Shaping a miniprotein against ribosomal protein uL24

A surface that mixes positive charge with exposed hydrocarbon poses an awkward chemical problem: a binder must cover the greasy parts without stranding charged groups away from water. The site on large ribosomal subunit protein uL24 from Herpetosiphon aurantiacus was such a surface, with lysines and arginines set among leucines and valines. Nothing here was measured in an experiment; both the structures and the binding effects were computed.

Target sequence: MHVKKGDRVVVLSGREKGREGVIKLSLPKKERVVVENVNIVKKHVKPMGNRQGGILEVEAALHVSKVMLICPACGKPSRTGHRVNDEGKKVRVCKQCNADVA

Starting binder sequence: GEYDEDYYVDRFIEAIIMVAAYLGMSPEEVMKELGLDEDFGDDEAVEIAYQIGYTPEMDEDEFVRRLIEFLRERRAQ

The predicted pose of the binder on its target:
Amino acid sequence: MHVKKGDRVVVLSGREKGREGVIKLSLPKKERVVVENVNIVKKHVKPMGNRQGGILEVEAALHVSKVMLICPACGKPSRTGHRVNDEGKKVRVCKQCNADVA
Amino acid sequence: GEYDEDYYVDRFIEAIIMVAAYLGMSPEEVMKELGLDEDFGDDEAVEIAYQIGYTPEMDEDEFVRRLIEFLRERRAQ
């Protein structure tokens, strides 16, 4: 998955197009992310035990194809490549500025 | 059916987010208490469905309610 928890991303399509936020949850095997303050939906909930019903606002998950990394080095939305660093670990590389993306 | 697992898994992700909001927890904390991490597989999600008696006809409120009760039972142990 080209993004991970802690990345700043922009939404590429749909109702939230152009919105930016930080990924607070990533589910790689499900190809989903939850982006802070993005894709907020209101749920009408029934009374449950001692709790009143009402409106609950939640950040719903987005498919990863709908988001793009905002590179922390250059500040631009960018696709990433990969390289192997001096420690033998695979790291992401910003295709706009060639900086490593942690 | 052959599509039930995909449909259930999507509902399960939404239910985790709802439970987190209800309980004042992060989704990660809810997942941890369910025995899951970010790399959970479909089999792990389906096992929880079996334990709470999930059916495809179950509405979202009932699904969330059963997950909350499931978590409370695990905390009580």
């Amino acid at each position: 998955m080209h993004v991970k928890k802690g990345d700043r991303v922009v939404v590429l399509s749909g109702r939230e197009k152009g919105r930016e936020g930080v990924i607070k949850l990533s589910l790689p095997k499900k190809e989903r992310v939850v982006v802070e303050n993005v894709n907020i939906v209101k749920k009408h909930v029934k009374p449950m035990g001692n709790r009143q019903g009402g409106i609950l606002e939640v950040e719903a998950a987005l498919h990863v194809s709908k988001v793009m990394l905002i590179c922390p080095a250059c500040g631009k939305p960018s696709r990433t490549g990969h390289r192997v660093n001096d420690e033998g670990k695979k790291v992401r590389v910003c295709k706009q500025c060639n900086a490593d993306v942690a | 059916g052959e599509y039930d697992e995909d449909y259930y898994v999507d509902r399960f992700i939404e239910a985790i987010i709802m439970v987190a909001a209800y309980l004042g927890m992060s989704p990660e904390e809810v997942m941890k208490e369910l025995g899951l991490d970010e790399d959970f597989g479909d089999d792990e999600a389906v096992e929880i469905a079996y334990q709470i008696g999930y059916t495809p006809e179950m509405d979202e409120d009932e699904f969330v309610r059963r997950l909350i009760e499931f978590l409370r039972e695990r905390r009580a142990q």

The starting binder had four helices. Its I13, M31 and F40 gathered around the target's L27, while its I17 and M18 lay against the target's V58. Acidic binder residues formed salt bridges with the target's K5, K30, R32, K43 and K46. Each step changed the binder and was compared with the baseline, the best design up to that point.

In the first step, E14K+D42P sent computed binding sharply down. The binder's E14, in helix 1, had only grazed the target's A60 and A61, while D42, in helix 3, had formed a salt bridge with the target's K30. The variant could not be placed reliably on the target. Adding positive charge near a basic surface and putting proline in a helix were both plausible causes.

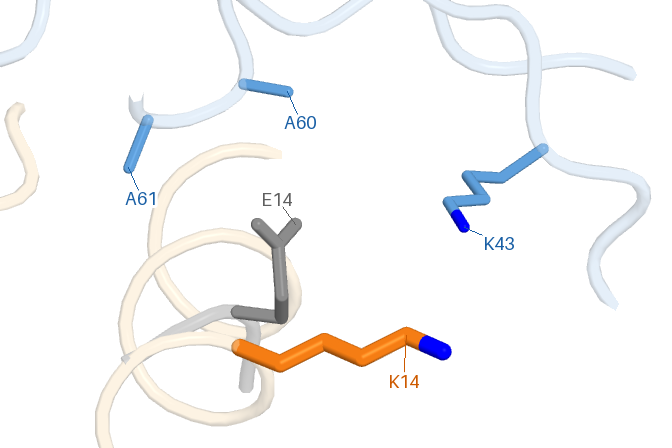
E14K is shown near the target's K43, A60 and A61, with the old side chain gray, the new one orange and target residues blue. Each close-up shows one of several predicted models, with close polar atoms joined by dashes; only those that persist from model to model count as bonds in the text.

With P27D+E28F, the modelled interaction became much weaker. Both positions lay in helix 2, where P27 had brushed the target's L25 and E28 had rested on it while pairing with the target's K5. No trustworthy pose emerged. Phenylalanine could not have kept that salt bridge, although losing the proline may also have mattered.

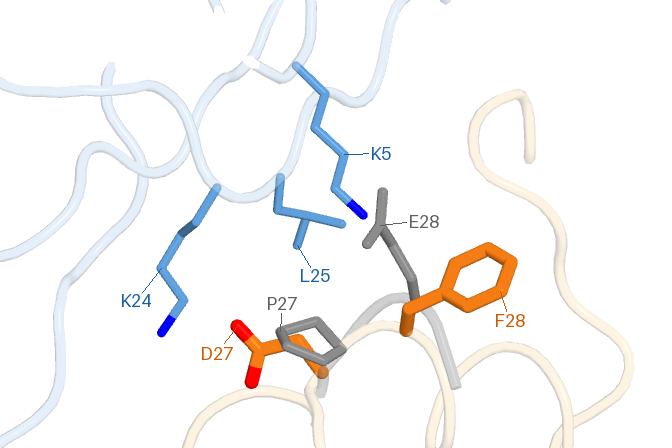
P27D and E28F are shown with the target's K5, K24 and L25.

F40Q+D61G made the design less likely to bind, by the model. The binder's loop residue F40 had covered the target's L27 and K30, and D61, in helix 4, had leaned on the target's K46. The variant's position was uncertain, so one could only infer a cost from removing an aromatic ring, loosening a helix with glycine, or both.

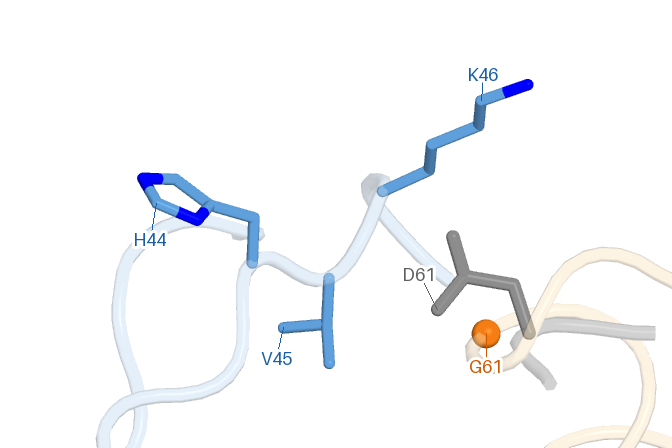
D61G is shown beside the target's H44, V45 and K46.

Computed binding fell steeply with M18Q+E38F. In helix 1, M18 had lain across the target's K43, L56 and V58, whereas the loop residue E38 had barely reached the target's K5 and S26 to P28. Again there was no dependable pose. A polar amide probably suited the greasy patch poorly, but the accompanying change could have contributed. The starting design remained the baseline.

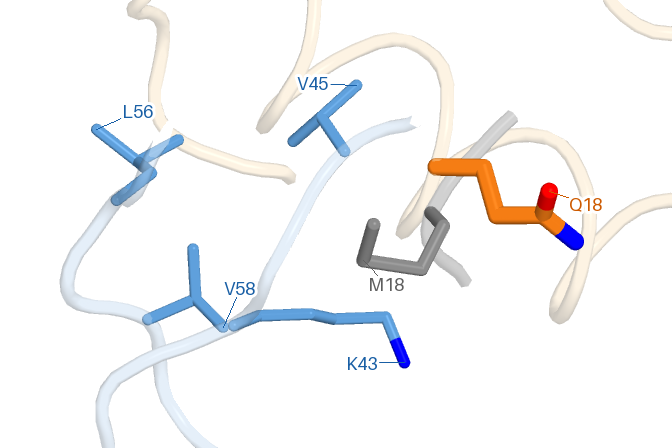
M18Q is shown among the target's K43, V45, L56 and V58.

M18I+D61Q strengthened the modelled interaction. Isoleucine kept methionine's contact with the target's K43 but not those with L56 and V58. Glutamine stayed against the target's K46 and also reached H44, while the binder's D59 lost its salt bridge to K46. These contacts did not clearly explain the gain. Both changes entered the baseline.

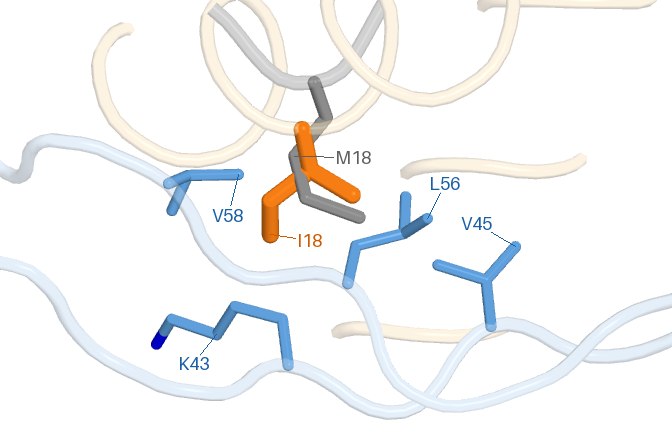
M18I is shown with the target's K43, V45, L56 and V58.

E60D+R72Y, both in helix 4, left computed binding about level. The shorter acid still formed a salt bridge with the target's K43 but no longer packed against it, and the binder's E14 now engaged that lysine too. Tyrosine removed a positive charge close to the target's R51, yet hardly touched it. Relieving that apparent repulsion brought no net benefit in this pair, and the baseline stood.

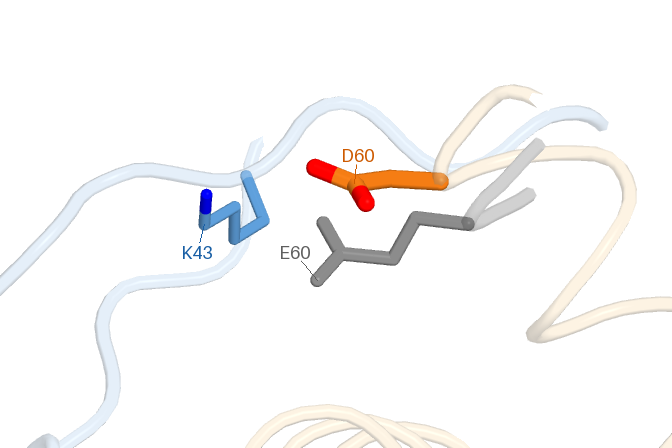
E60D is shown next to the target's K43.

After Y22H+D39E, the design was far less likely to bind, by the model. Y22, in helix 1, had nestled among the target's V45, M48, R51 and L56, with hydrogen bonds involving the backbone at M48 and R51. Histidine retained only the packing on V45 and R51. In the binder's loop, D39 had made a backbone hydrogen bond with the target's K29, but E39 merely skimmed P28 and K29. Either loss could have hurt.

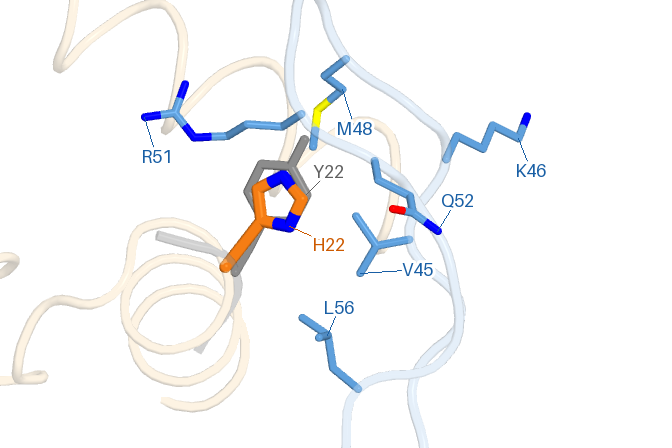
Y22H is shown with the target's V45, M48, R51 and L56.

E38D made no appreciable difference to computed binding. Both acids only brushed the target's S26, L27 and P28, suggesting that length mattered little at this peripheral loop position. The binder's D39 gained a salt bridge with the target's K29, but the change was not kept.

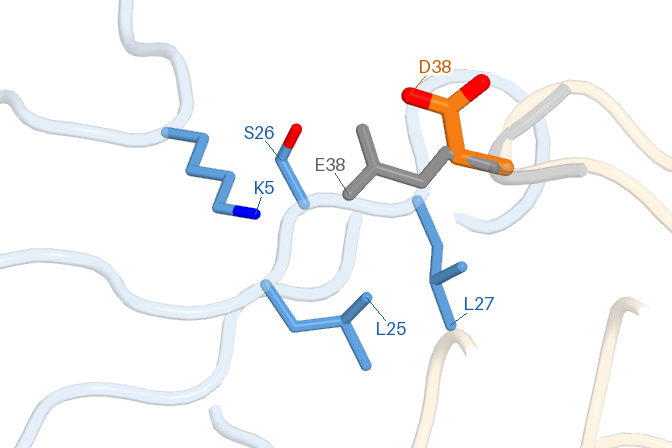
E38D is shown near the target's K5, S26 and L27.

The modelled interaction weakened with D39V+D42H. Valine lost the backbone hydrogen bond to the target's K29, and histidine gave up the salt bridge to K30 without finding another steady contact. The binder's D6 paired with K30 instead, and its I17 reached the target's V34, but these apparently did not make up for the missing aspartates.

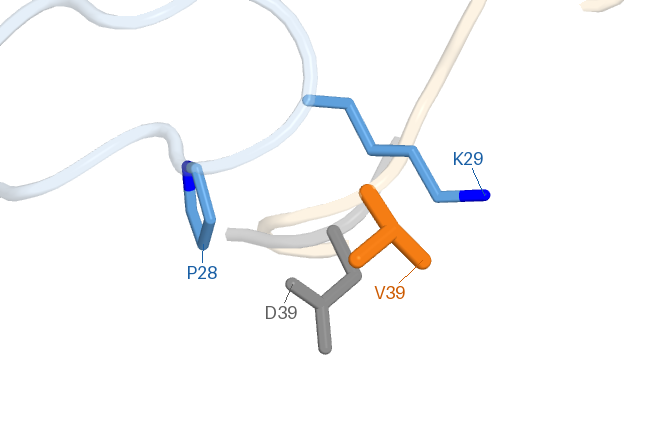
D39V is shown beside the target's P28 and K29.

V9F+L34M raised computed binding. In helix 1, phenylalanine rested on the target's K30 as valine had, perhaps covering more of the lysine's hydrocarbon stem. Position 34, in helix 2, had no lasting target contact before or after. Elsewhere, the binder's D6 and E14 gained salt bridges with the target's K30 and K43 respectively, while its I13 left K30. Neither change could be credited alone, and both joined the baseline.

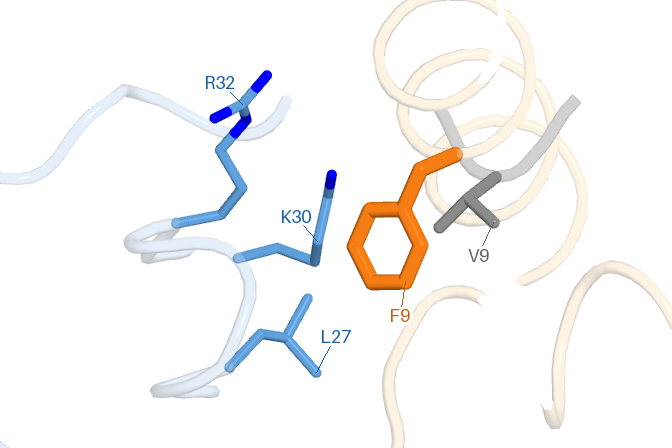
V9F is shown with the target's L27, K30 and R32.

With Q61D+R65M, the modelled interaction was essentially unchanged. These helix 4 positions kept their respective contacts with the target's K46 and M48, suggesting that packing mattered more than charge there. The binder's Y22 lost its hydrogen bonds while helix 1 gained some packing, and the baseline stayed as it was.

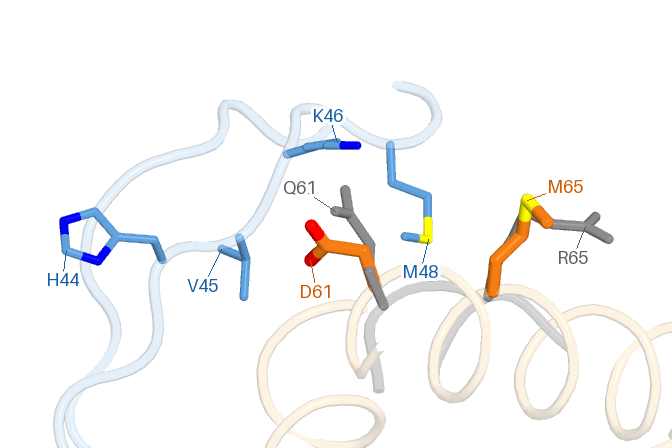
Q61D and R65M are shown with the target's H44, V45, K46 and M48.

D42K drove computed binding far down. The aspartate had both packed against the target's K30 and paired with its charge, whereas lysine made no steady contact. The binder's F40 also came away from the target's L27. Because this change came alone, it showed the position's importance directly, probably reflecting a lost attraction compounded by repulsion between lysines.

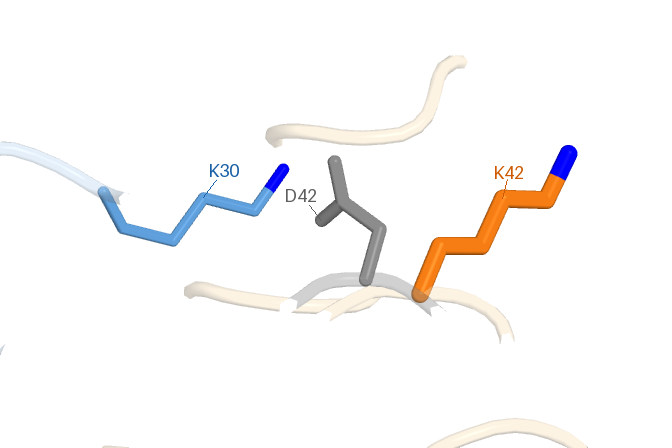
D42K is shown next to the target's K30.

I17V+Q61A left the design less likely to bind, by the model. Valine still touched the target's V58 from helix 1, and alanine touched V45 as well as K46, though the binder's Y22 lost its hydrogen bond to the target's R51. The smaller side chains may have filled the interface less well, but the contacts gave no clear answer.

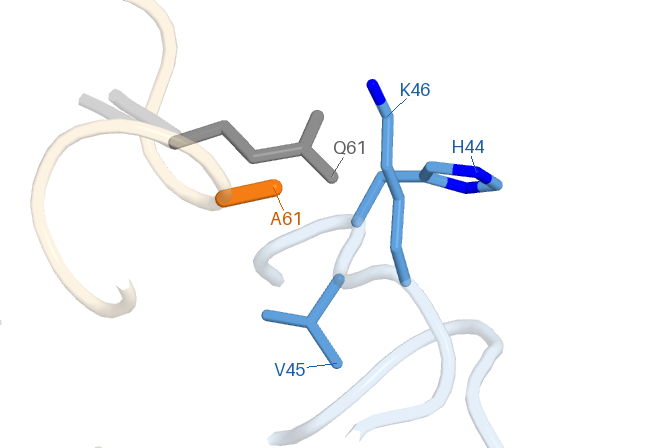
Q61A is shown beside the target's H44, V45 and K46.

E14L made the modelled interaction much stronger. Glutamate had packed on the target's K43 and formed a salt bridge with it, while leucine only lightly touched the target's V41, K43, V58 and A60. The binder's F9 also reached the target's L27. Such modest contacts hardly accounted for the gain. A plausible inference was that these largely nonpolar surroundings penalized a charge partly shielded from water, even one with a partner. This design became the baseline.

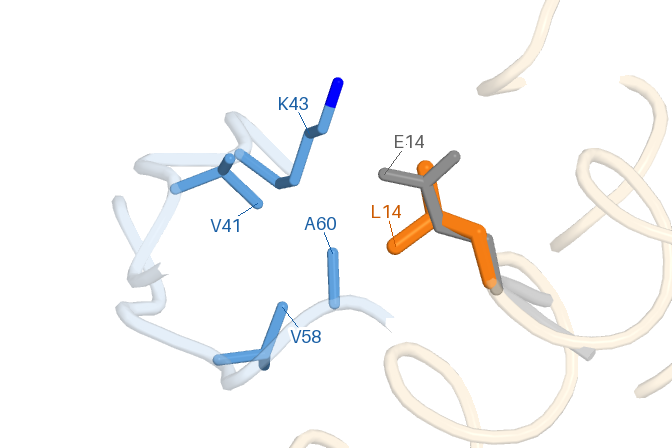
E14L is shown among the target's V41, K43, V58 and A60.

Computed binding went down with D39E+D42I. Glutamate lost the backbone hydrogen bond to the target's K29, and isoleucine lost both the packing and the salt bridge with K30. The binder's E5 paired with K30 instead, so an acid elsewhere again seemed an insufficient substitute.

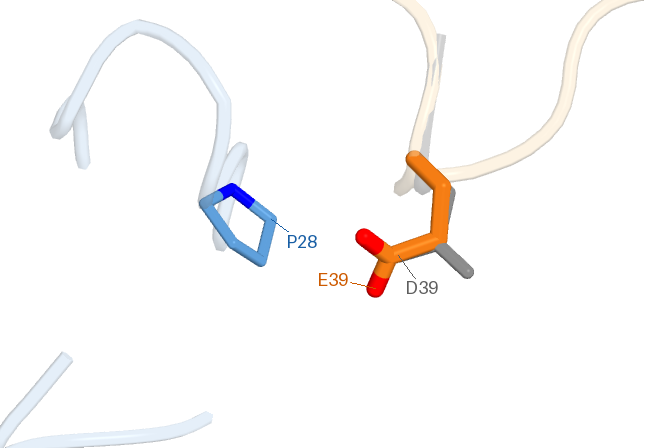
D39E is shown near the target's P28.

I13Y+I18V, both in helix 1, greatly weakened the modelled interaction. Tyrosine spread from the target's L27 onto L25 and V34, and valine added V45 and L56 to its contact with K43. However, the binder's M31 lost the target's L27, and its L23 lost the target's R51. The bulky ring or the shorter valine may have shifted the helix, giving broader contact but a poorer fit.

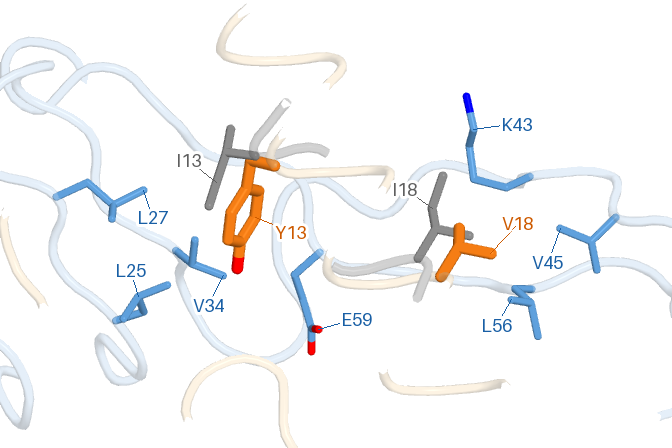
I13Y and I18V are shown with the target's L25, L27, V34, K43, V45 and L56.

With D39E+I48V, computed binding declined. This time glutamate preserved the backbone hydrogen bond to the target's K29, and the binder's E44 gained a salt bridge to that lysine. Position 48, in helix 3, made no steady target contact in either form. The contacts left the decline unexplained, though trimming isoleucine could have affected the binder's own packing.

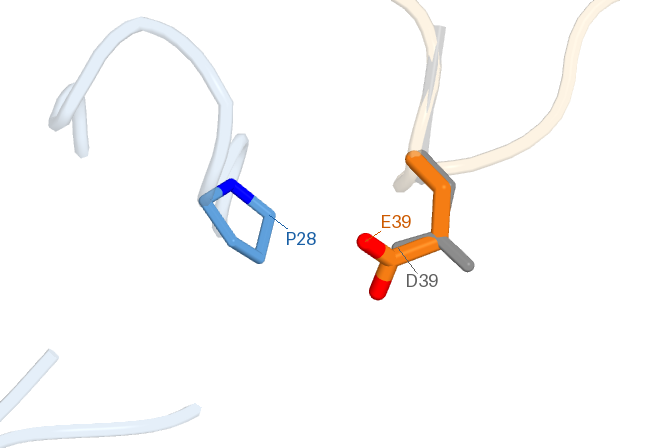
D39E is shown beside the target's P28.

The best design overall carried V9F+E14L+M18I+L34M+D61Q. It had a confidently predicted interface and was far more likely to bind than the start, by the model.

Final binder sequence: GEYDEDYYFDRFILAIIIVAAYLGMSPEEVMKEMGLDEDFGDDEAVEIAYQIGYTPEMDEQEFVRRLIEFLRERRAQ

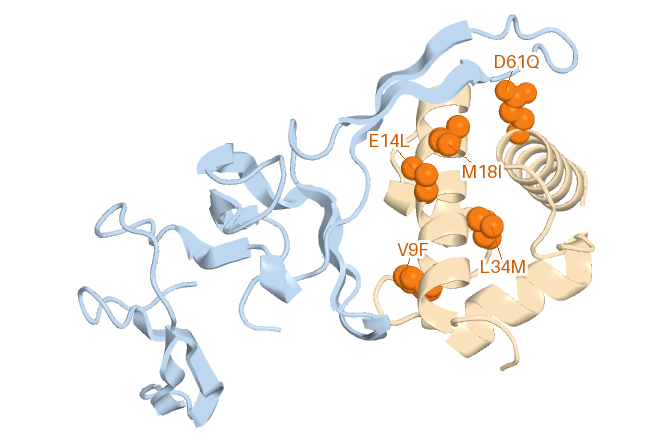
The final complex is shown with the target pale blue, the binder pale orange and the side chains that differ from the start as orange spheres.

The predictions favored a nonpolar center bordered by well-placed acids. The binder's F9, I13, M31 and F40 covered the target's L27, its I17 met V58, and its I18 rested on the target's K43. Binder position 14 favored leucine over a salt-bridging glutamate, and Y22 supplied a ring and hydrogen bonds around the target's M48 and R51. At the border, the binder's D42 paired with the target's K30, E28 with K5, D6 and D10 with R32, and E60 with K43. Binder positions 38, 60, 61 and 65 tolerated some substitutions.

The clearest things to avoid, by the model, were a positive charge at binder position 42 and an acid at position 14. More tentatively, since those changes came in pairs, the predictions favored keeping D39, the aromatic rings at 22 and 40, and isoleucine at 13, 17 and 18.